# Reading an antibody interface on Rpo8

The surface this antibody Fv covers on Rpo8, a DNA-directed RNA polymerase subunit from Thermoprotei, spans strands, loops and a short helix, mixing hydrophobic side chains with charged ones. All structures and binding effects described here come from computer prediction, with no laboratory measurement behind them.

Target: MSIKVGPNNVVYEGVVKNVEKSLIPQVLIVTVESPDIKTTFDIHKMLKNFEVNDRVRITISKVRPNFKEGVDLVMKGYIVSKKVGEGIYKLIISLWGFLLIVESKSDAIYNLFDYMDEIYFKVEVI

Starting binder: VH: EVQLVESGGVLVKPGGSLKLSCAASGFTSSNDVDSWVRQTPEKRLEWVATINVKGNIPYYTDDVKGRFTVSRDNARNNLFLQMSHLRSEDTGIYYCSRIVFVENKIFWGRGTTLTVSS VL: DIQMTQSPTSLSVSVGETVTITCRISENIRLLLAWYQQKEGKSPQLLVYAVFILADGVPSRFSGSGSGTQYSLKINSLQSEDFGNYYCQHMVISSWTFGGGTKVEIK

Co-folded model of the target and the binder:
Amino acid sequence: MSIKVGPNNVVYEGVVKNVEKSLIPQVLIVTVESPDIKTTFDIHKMLKNFEVNDRVRITISKVRPNFKEGVDLVMKGYIVSKKVGEGIYKLIISLWGFLLIVESKSDAIYNLFDYMDEIYFKVEVI
Amino acid sequence: EVQLVESGGVLVKPGGSLKLSCAASGFTSSNDVDSWVRQTPEKRLEWVATINVKGNIPYYTDDVKGRFTVSRDNARNNLFLQMSHLRSEDTGIYYCSRIVFVENKIFWGRGTTLTVSS
Amino acid sequence: DIQMTQSPTSLSVSVGETVTITCRISENIRLLLAWYQQKEGKSPQLLVYAVFILADGVPSRFSGSGSGTQYSLKINSLQSEDFGNYYCQHMVISSWTFGGGTKVEIK
């Protein structure tokens, strides 16, 4: 498992596998695939700074992370749902009302965060 | 604090032009978006335009396309709305706003009043 | 083209009463709904975003709810500082739609 779990954050790498139009104009649905982790999120076209097949590092943190101004995508959000089913641990996070869904075969991410925790979501192109 | 201060609202005749300014201070994030929102005399709120922090991707409500241009001068932390072919229905209080995504906050200026009347 | 219908247009209420304002929207907008308060002579201020998340510093007597095409703002035990105008908003960064507003005034 390529996930790194700290006391306040998780960090993992993945590849942008898909960028699709959503039903909401100008809003895209991004799929990042990592070993045992699937990350799916809405993003507005004006905020997107990565392309399909880019390698990315994803941070989900209870504490404001360091980030490169004007380069990294960083948003604050809230854990709005936690679900377990069929061996998959699922977090649903609201980013200002846009959705972020993290699905993992491991409970490491799931156990770190509680319902209505305030979190930061960071995406770095690597 | 962070602060947004609009200026430039005046009385203008129909068909006229005007540039509104919004001075931003105290902001440190670079992944924000800036917007202009106007409030009509009937108290309706109407979105006008949005631009990214880099200043290269603008969006406009249909009613103002081809007449208004939103822009930024990042060296001076200024947001602008260049308006032309003004109509009486453009009358209102113009607010600038900034969404700071890393903080989940939206900041508003105090507004500047534009009146378009003969 | 998002159409938003806000009701009621106005309310006359006393301090301590519970107020509910409703916003009906022409399409399912999932979590992209917010509520603003605007007091006389002031700019709009965010109260609730993502349907039910309170903005920083907003008292817990405010709550948002709803799904699909109908959303509500509730003010429990209204205080004197809560009088003013309230607006629902659907916002996709590059396009903003506001409801027509609800004036909440003292009885």
């Amino acid at each position: 498992m390529s996930i790194k779990v700290g006391p306040n954050n998780v960090v993992y790498e993945g590849v942008v596998k898909n960028v699709e139009k959503s039903l909401i104009p100008q809003v895209l649905i991004v799929t990042v695939e990592s070993p045992d982790i699937k990350t799916t999120f809405d993003i507005h076209k004006m905020l997107k700074n990565f392309e399909v097949n880019d390698r990315v590092r994803i941070t989900i943190s209870k504490v404001r992370p360091n980030f490169k101004e004007g380069v990294d995508l960083v948003m604050k959000g809230y854990i709005v749902s936690k679900k377990v089913g069929e061996g998959i641990y699922k977090l649903i996070i609201s980013l200002w009302g846009f959705l972020l869904i993290v699905e993992s075969k491991s409970d490491a991410i799931y156990n770190l965060f509680d319902y209505m925790d305030e979190i930061y979501f960071k995406v770095e192109v690597i | 604090e962070v602060q947004l201060v609009e200026s430039g609202g005046v009385l203008v005749k129909p068909g006229g032009s005007l540039k509104l300014s919004c001075a931003a201070s105290g902001f440190t994030s670079s992944n924000d978006v800036d917007s202009w929102v106007r409030q009509t005399p009937e108290k309706r709120l109407e979105w006008v335009a949005t631009i990214n922090v880099k200043g290269n991707i603008p969006y406009y409500t249909d009613d103002v396309k081809g007449r208004f241009t939103v822009s930024r001068d990042n060296a001076r932390n200024n947001l602008f709305l260049q308006m032309s072919h003004l109509r009486s229905e453009d009358t209102g209080i113009y607010y600038c706003s900034r969404i700071v995504f890393v903080e989940n906050k939206i900041f508003w200026g105090r507004g500047t009043t534009l009146t378009v009347s003969s | 083209d998002i159409q938003m219908t806000q009701s009621p247009t106005s309310l006359s209420v006393s301090v301590g009463e519970t107020v509910t304002i409703t916003c009906r929207i022409s399409e399912n907008i999932r979590l992209l709904l917010a509520w603003y308060q605007q007091k006389e002579g002031k700019s709009p201020q965010l109260l609730v975003y993502a349907v039910f998340i309170l903005a920083d510093g907003v008292p817990s007597r405010f709550s948002g709810s709803g799904s699909g095409t109908q959303y509500s703002l509730k003010i429990n035990s209204l205080q004197s500082e809560d009088f003013g105008n309230y607006y629902c908003q659907h916002m996709v960064i590059s396009s903003w739609t506001f409801g027509g507003g609800t004036k909440v005034e003292i009885k």

Numbering is sequential along each chain. Binder residues are marked heavy or light, and unmarked residues in contacts belong to the target. Initially, heavy CDR-H3 lies against Val74, Met75, Lys76 and Trp96, while CDR-H2 and light CDR-L3 flank Met46. Each variant is built from and compared with the incumbent, the best design so far.

## Serine in place of heavy Val102, lysine in place of heavy Asn104

Is this variant predicted to bind less well than the starting design? No, about as well.

Serine gives up valine's packing against Arg64, Phe67 and Tyr120, but position 102 gains a backbone hydrogen bond with Val74. Lysine pairs with Glu118 while approaching the like-charged Lys76. Gains and losses may cancel.

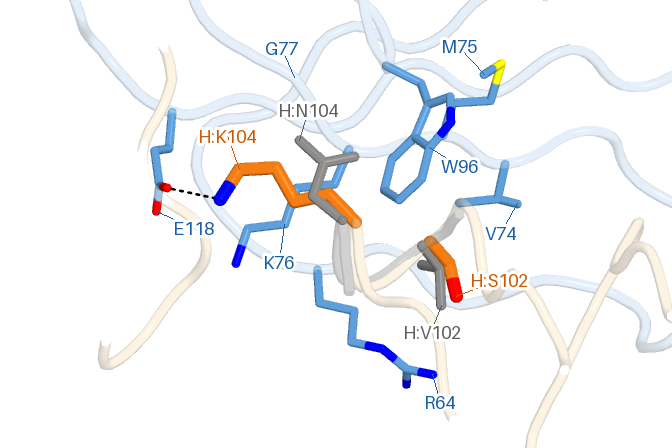
Heavy Val102Ser and Asn104Lys near Val74, Lys76 and Glu118, with old side chains gray, new ones orange and target residues blue. Each close-up shows one of several predicted models, with close polar atoms joined by dashes; the text goes by what most predictions agree on, which may be fewer bonds.

## Isoleucine in place of heavy Thr28, phenylalanine in place of heavy Glu103, asparagine in place of light Met91

What would you anticipate for binding here? Essentially no predicted change.

Phenylalanine trades salt bridges with Arg64 and Lys76 for packing on Arg64, asparagine largely lets go of Trp96, and position 28 stays peripheral. Those salt bridges appear replaceable, perhaps because water competes for exposed charges.

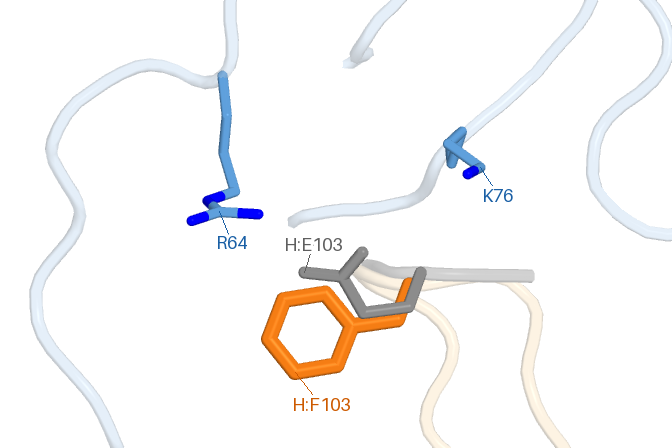
Heavy Glu103Phe with Arg64 and Lys76.

## Alanine in place of heavy Ser30, valine in place of heavy Ile57

How does this pair stack up against the incumbent? Roughly level in predicted binding.

Alanine loses hydrogen bonds to Glu69 and Gly70 but rests against Phe67 and Glu69. Valine still reaches Met46. The serine's polar contacts seem to contribute little.

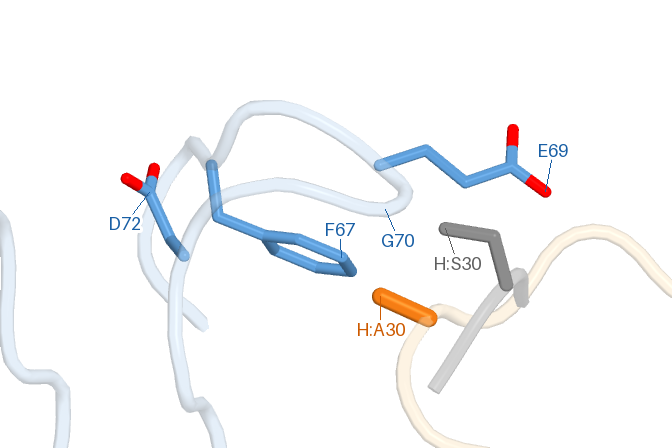
Heavy Ser30Ala beside Phe67, Glu69 and Gly70.

## Asparagine in place of heavy Lys54, tyrosine in place of heavy Asn104

Does this variant bind less well than the incumbent? Yes, according to the prediction.

Position 54 hardly engages the target either way. Tyrosine keeps asparagine's packing on Lys76 and Trp96 but loses its hydrogen bond to the Lys76 backbone. A ring may be awkward here.

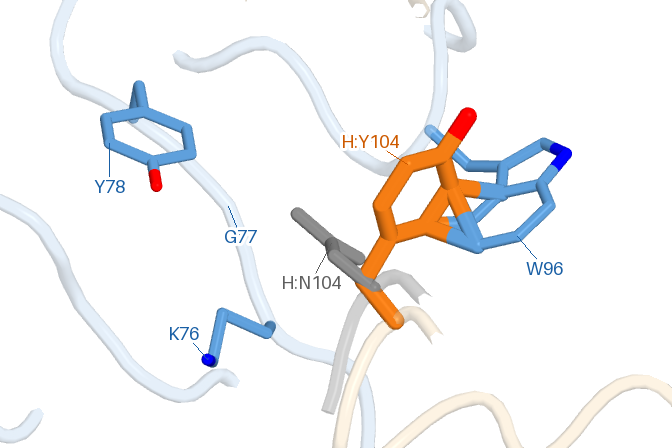
Heavy Asn104Tyr near Lys76 and Trp96.

## Tyrosine in place of heavy Asn31, aspartate in place of heavy Asn52, histidine in place of light Ile93

If you try these together, what do you expect? A decline in modelled binding.

Tyrosine exchanges a hydrogen bond to the Asp72 backbone for packing on Leu47, Asn49 and Gly70. Aspartate, like its predecessor, only grazes Met46. Histidine meets Pro25, abandoning isoleucine's place among His44, Met46, Leu47 and Phe98. Vacating that largely hydrophobic patch is a plausible cost.

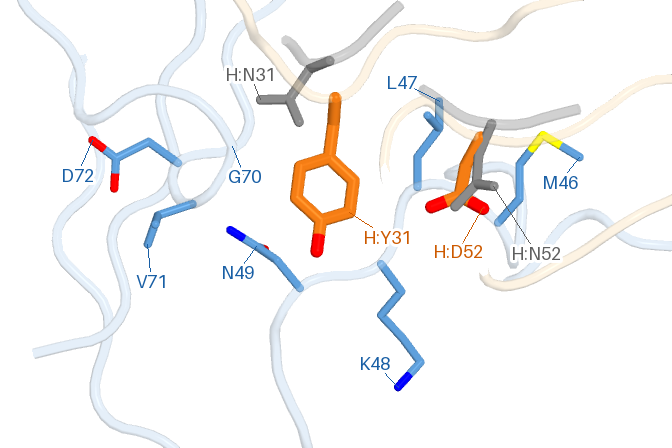
Heavy Asn31Tyr and Asn52Asp near Met46, Leu47 and Asp72.

## Proline in place of heavy Asn31, tyrosine in place of heavy Asn52

Where does this variant stand against the incumbent? Behind it in predicted binding.

Proline loses the Asp72 hydrogen bond and makes no lasting contact. Tyrosine reaches Met46 and Leu47, but heavy Val33 loses Met46. Either a constrained loop or crowding could be responsible.

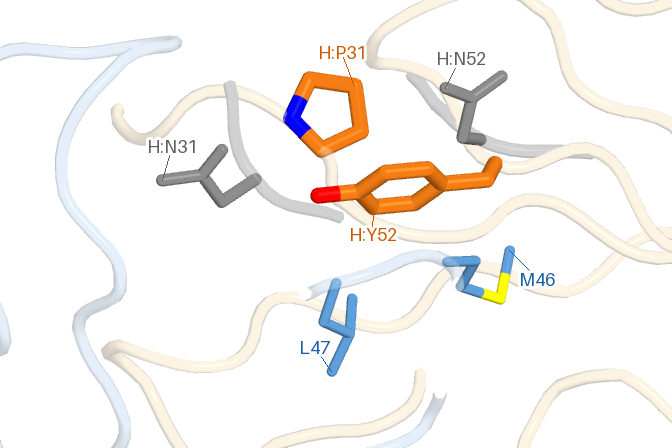
Heavy Asn31Pro and Asn52Tyr near Met46 and Leu47, with the old binder superimposed on the new pose.

## Isoleucine in place of heavy Phe101 and of light Leu32, valine in place of light Ile53

Is binding expected to be weaker than the incumbent's? Yes, weaker.

Position 101 still meets Leu47 and Met75 but loses its backbone hydrogen bond with Lys76. Light 32 keeps Gly97 and Phe98, while light 53 keeps Tyr78 and loses Met116. Hydrophobicity alone is apparently not enough.

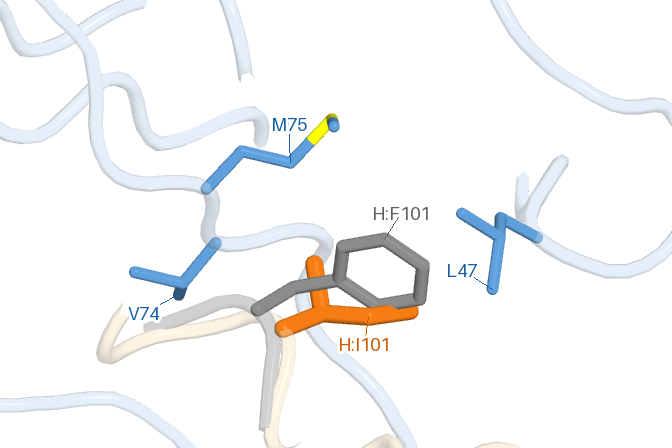
Heavy Phe101Ile with Leu47, Val74 and Met75.

## Lysine in place of light Arg30, leucine in place of light Ile93 and of light Trp96

What outcome would you anticipate from this trio? An improvement in predicted binding.

Lysine preserves the Asp42 salt bridge and adds packing on Ile24 and Leu99. Leucine at 93 stays against His44, Met46 and Phe98. Light 96 has no stable target contact before or after, so any effect is probably indirect. Light Asp56 also stops approaching the like-charged Glu118. Credit cannot be divided, and all three substitutions pass into the new incumbent.

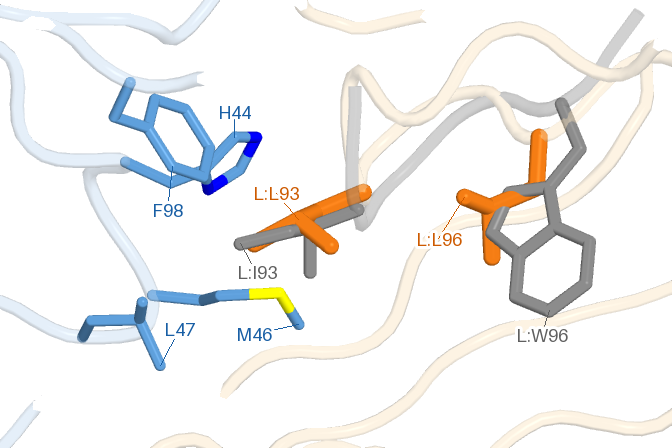
Light Ile93Leu and Trp96Leu, with the target's His44, Met46, Leu47 and Phe98.

## Isoleucine in place of heavy Thr28, tyrosine in place of heavy Phe101

How does this variant compare with the incumbent? Far behind in predicted binding.

Tyrosine keeps phenylalanine's contacts with Leu47, Met75, Lys76 and Trp96, so these do not explain the drop. Isoleucine at 28 remains peripheral and appeared earlier in a level variant. Suspicion falls on placing a hydroxyl in hydrophobic surroundings.

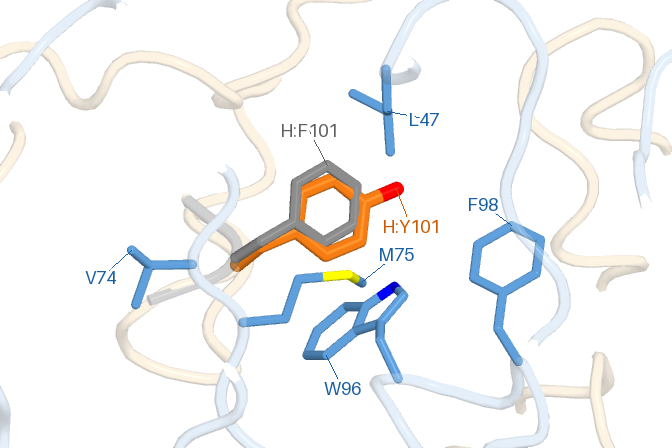
Heavy Phe101Tyr among Leu47, Met75, Trp96 and Phe98.

## Glutamine in place of heavy Val102, histidine in place of heavy Asn104

Does the prediction make this a poorer binder than the incumbent? Yes, poorer.

Glutamine keeps Val74 and gains a backbone hydrogen bond to Arg64, but loses Phe67 and Tyr120. Histidine leaves Trp96 and hydrogen-bonds to Lys76, Tyr78 and Glu118. Added polar contacts need not repay the cost of shedding water.

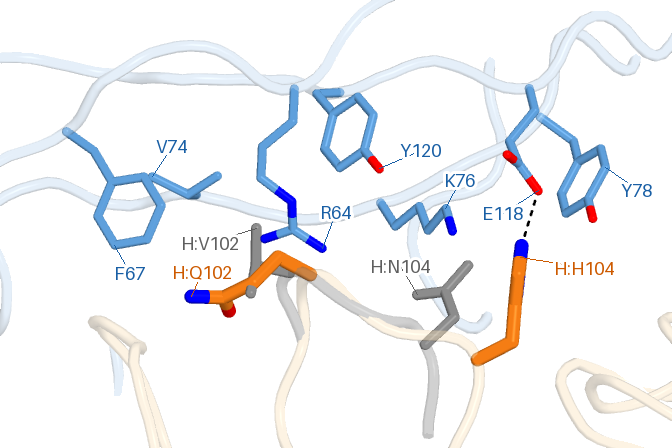
Heavy Val102Gln and Asn104His near Val74, Lys76, Tyr78 and Glu118.

## Leucine in place of heavy Asn31, valine in place of heavy Ile99

What should happen to binding with this pair? Essentially nothing changes in the prediction.

Leucine settles against Leu47, Asn49, Gly70, Asp72 and Leu73, where the incumbent's asparagine makes only glancing contact. Valine keeps Trp96. Broader contact brings no evident advantage.

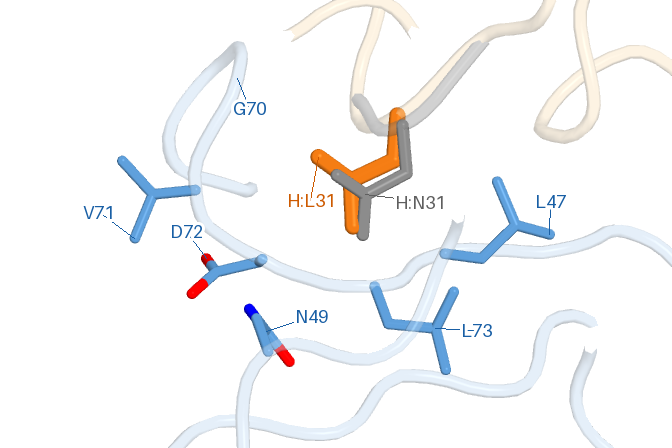
Heavy Asn31Leu beside Leu47, Asn49, Asp72 and Leu73.

## Arginine in place of heavy Val33, methionine in place of heavy Ile57, phenylalanine in place of light Met91

How does this combination stack up? Far behind the incumbent in modelled binding.

Both heavy positions still meet Met46, methionine adds Lys45, and phenylalanine keeps Trp96, while heavy Thr50 loses Met46. The contacts explain little, though bulk and a charge beside Met46 are plausible liabilities.

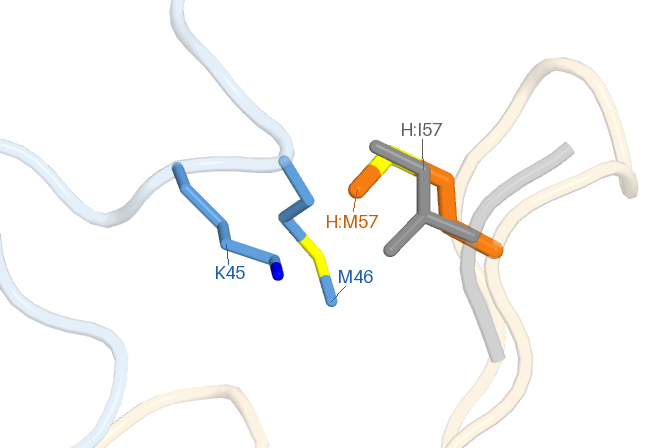
Heavy Ile57Met with Lys45 and Met46.

## Isoleucine in place of heavy Val102, glycine in place of heavy Asn104

Is this variant predicted to bind less well than the incumbent? No, it is predicted to bind better.

Isoleucine retains Arg64, Phe67, Val74 and Tyr120. Glycine gives up the hydrogen bond to Lys76 and only brushes that residue and Trp96. Contacts alone do not explain the gain, but glycine may let CDR-H3 settle more comfortably. Both substitutions carry forward.

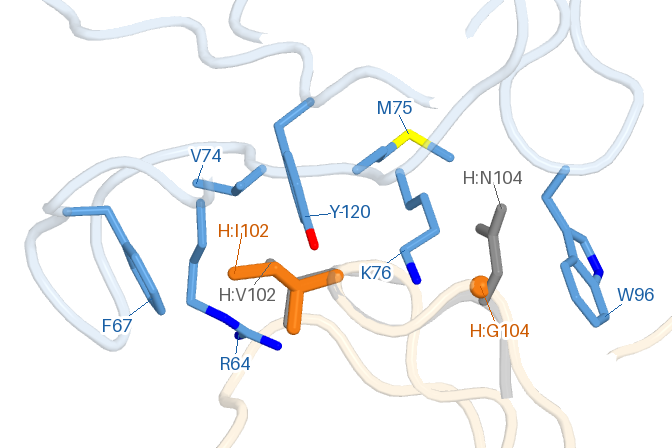
Heavy Val102Ile and Asn104Gly near Phe67, Val74, Lys76 and Trp96.

## Valine in place of heavy Ile102, isoleucine in place of light Val92

What would you anticipate from this exchange? Essentially no change in predicted binding.

Valine loses Arg64 but keeps Phe67, Val74 and Tyr120, and light 92 still meets Ile24. This hints that glycine mattered more in the preceding gain, although the light substitution clouds the comparison.

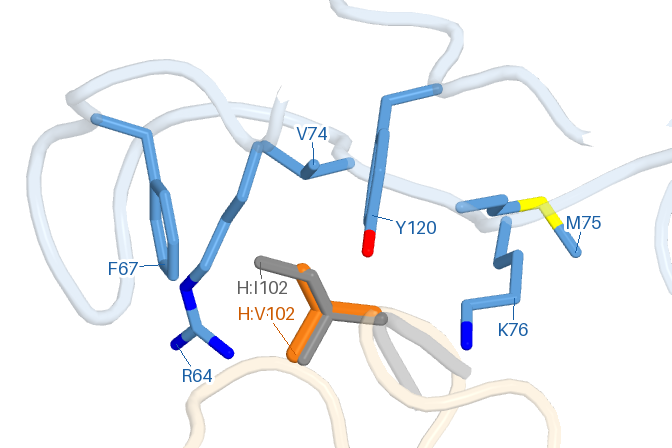
Heavy Ile102Val with Arg64, Phe67, Val74 and Tyr120.

## Methionine in place of heavy Ile99, valine in place of heavy Lys105, threonine in place of light Ser94

Where does this variant fall relative to the incumbent? Behind it in computed binding.

Methionine loses the Trp96 contact that isoleucine and valine both make, a plausible cause. Heavy 105 only skims Trp96 either way. Threonine keeps the His44 hydrogen bond and shifts its packing from Gln26 to His44.

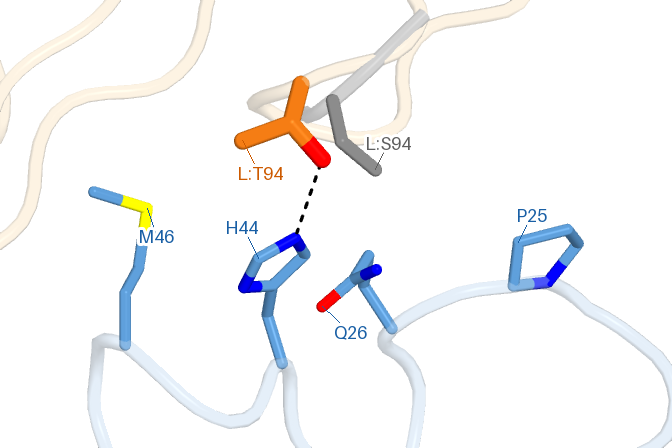
Light Ser94Thr near Gln26 and His44.

## Phenylalanine in place of light Tyr49, leucine in place of light Ala50, histidine in place of light Leu93

Is binding predicted to fall below the incumbent's? Yes, far below.

Phenylalanine moves from Trp96 to Tyr78, and leucine presses on the target's Ser94. Histidine loses the whole patch that leucine occupied, and light Lys30 loses its Asp42 salt bridge. Both variants with histidine at light 93 decline, suggesting a poor match, though neither isolates it.

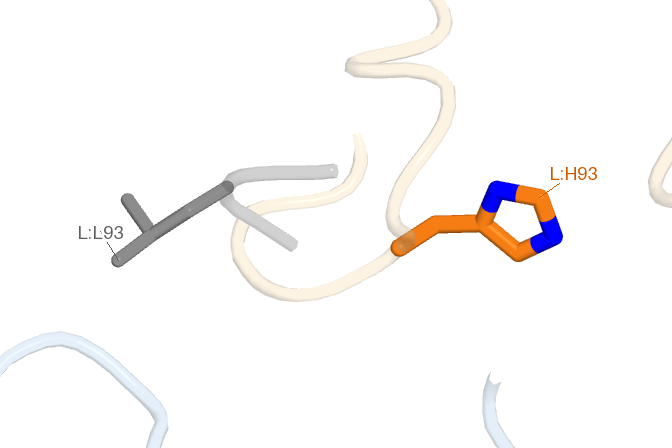
Light Leu93His with the old binder superimposed on the new pose and no target residue close enough to draw.

## What this target wants

The best design combines light Lys30, Leu93 and Leu96 with heavy Ile102 and Gly104. It is predicted to bind far better than the starting design, with a confidently modelled interface.

Final binder: VH: EVQLVESGGVLVKPGGSLKLSCAASGFTSSNDVDSWVRQTPEKRLEWVATINVKGNIPYYTDDVKGRFTVSRDNARNNLFLQMSHLRSEDTGIYYCSRIVFIEGKIFWGRGTTLTVSS VL: DIQMTQSPTSLSVSVGETVTITCRISENIKLLLAWYQQKEGKSPQLLVYAVFILADGVPSRFSGSGSGTQYSLKINSLQSEDFGNYYCQHMVLSSLTFGGGTKVEIK

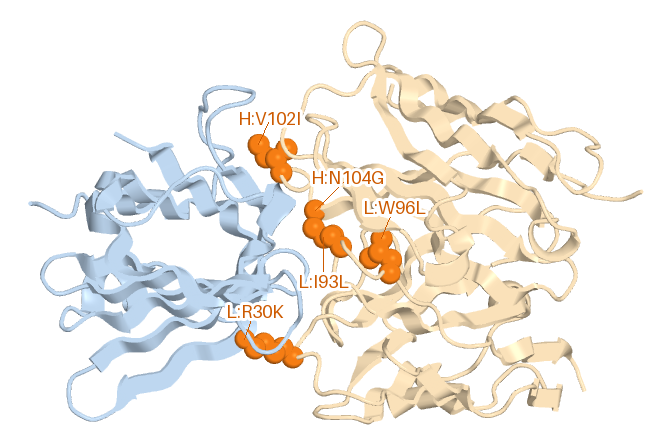
The final complex, with the target pale blue, the binder pale orange and side chains that differ from the start as orange spheres.

The predictions favor closely fitted hydrophobic contacts: phenylalanine at heavy 101 against Leu47, Met75 and Trp96; isoleucine or valine at heavy 102 against Phe67, Val74 and Tyr120; and an aliphatic residue such as leucine at light 93 against Met46 and Phe98. They also favor branched side chains at heavy 99 and tyrosine at light 49 beside Trp96, modest nonpolar residues at heavy 33 and 57 around Met46, a positive charge at light 30 for Asp42, and glycine at heavy 104. Heavy 30 and 103 appear more tolerant.

They disfavor variants with histidine at light 93, tyrosine or isoleucine at heavy 101, rings at heavy 104, or bulk and charge around Met46. Because the substitutions come in groups, each preference remains an inference.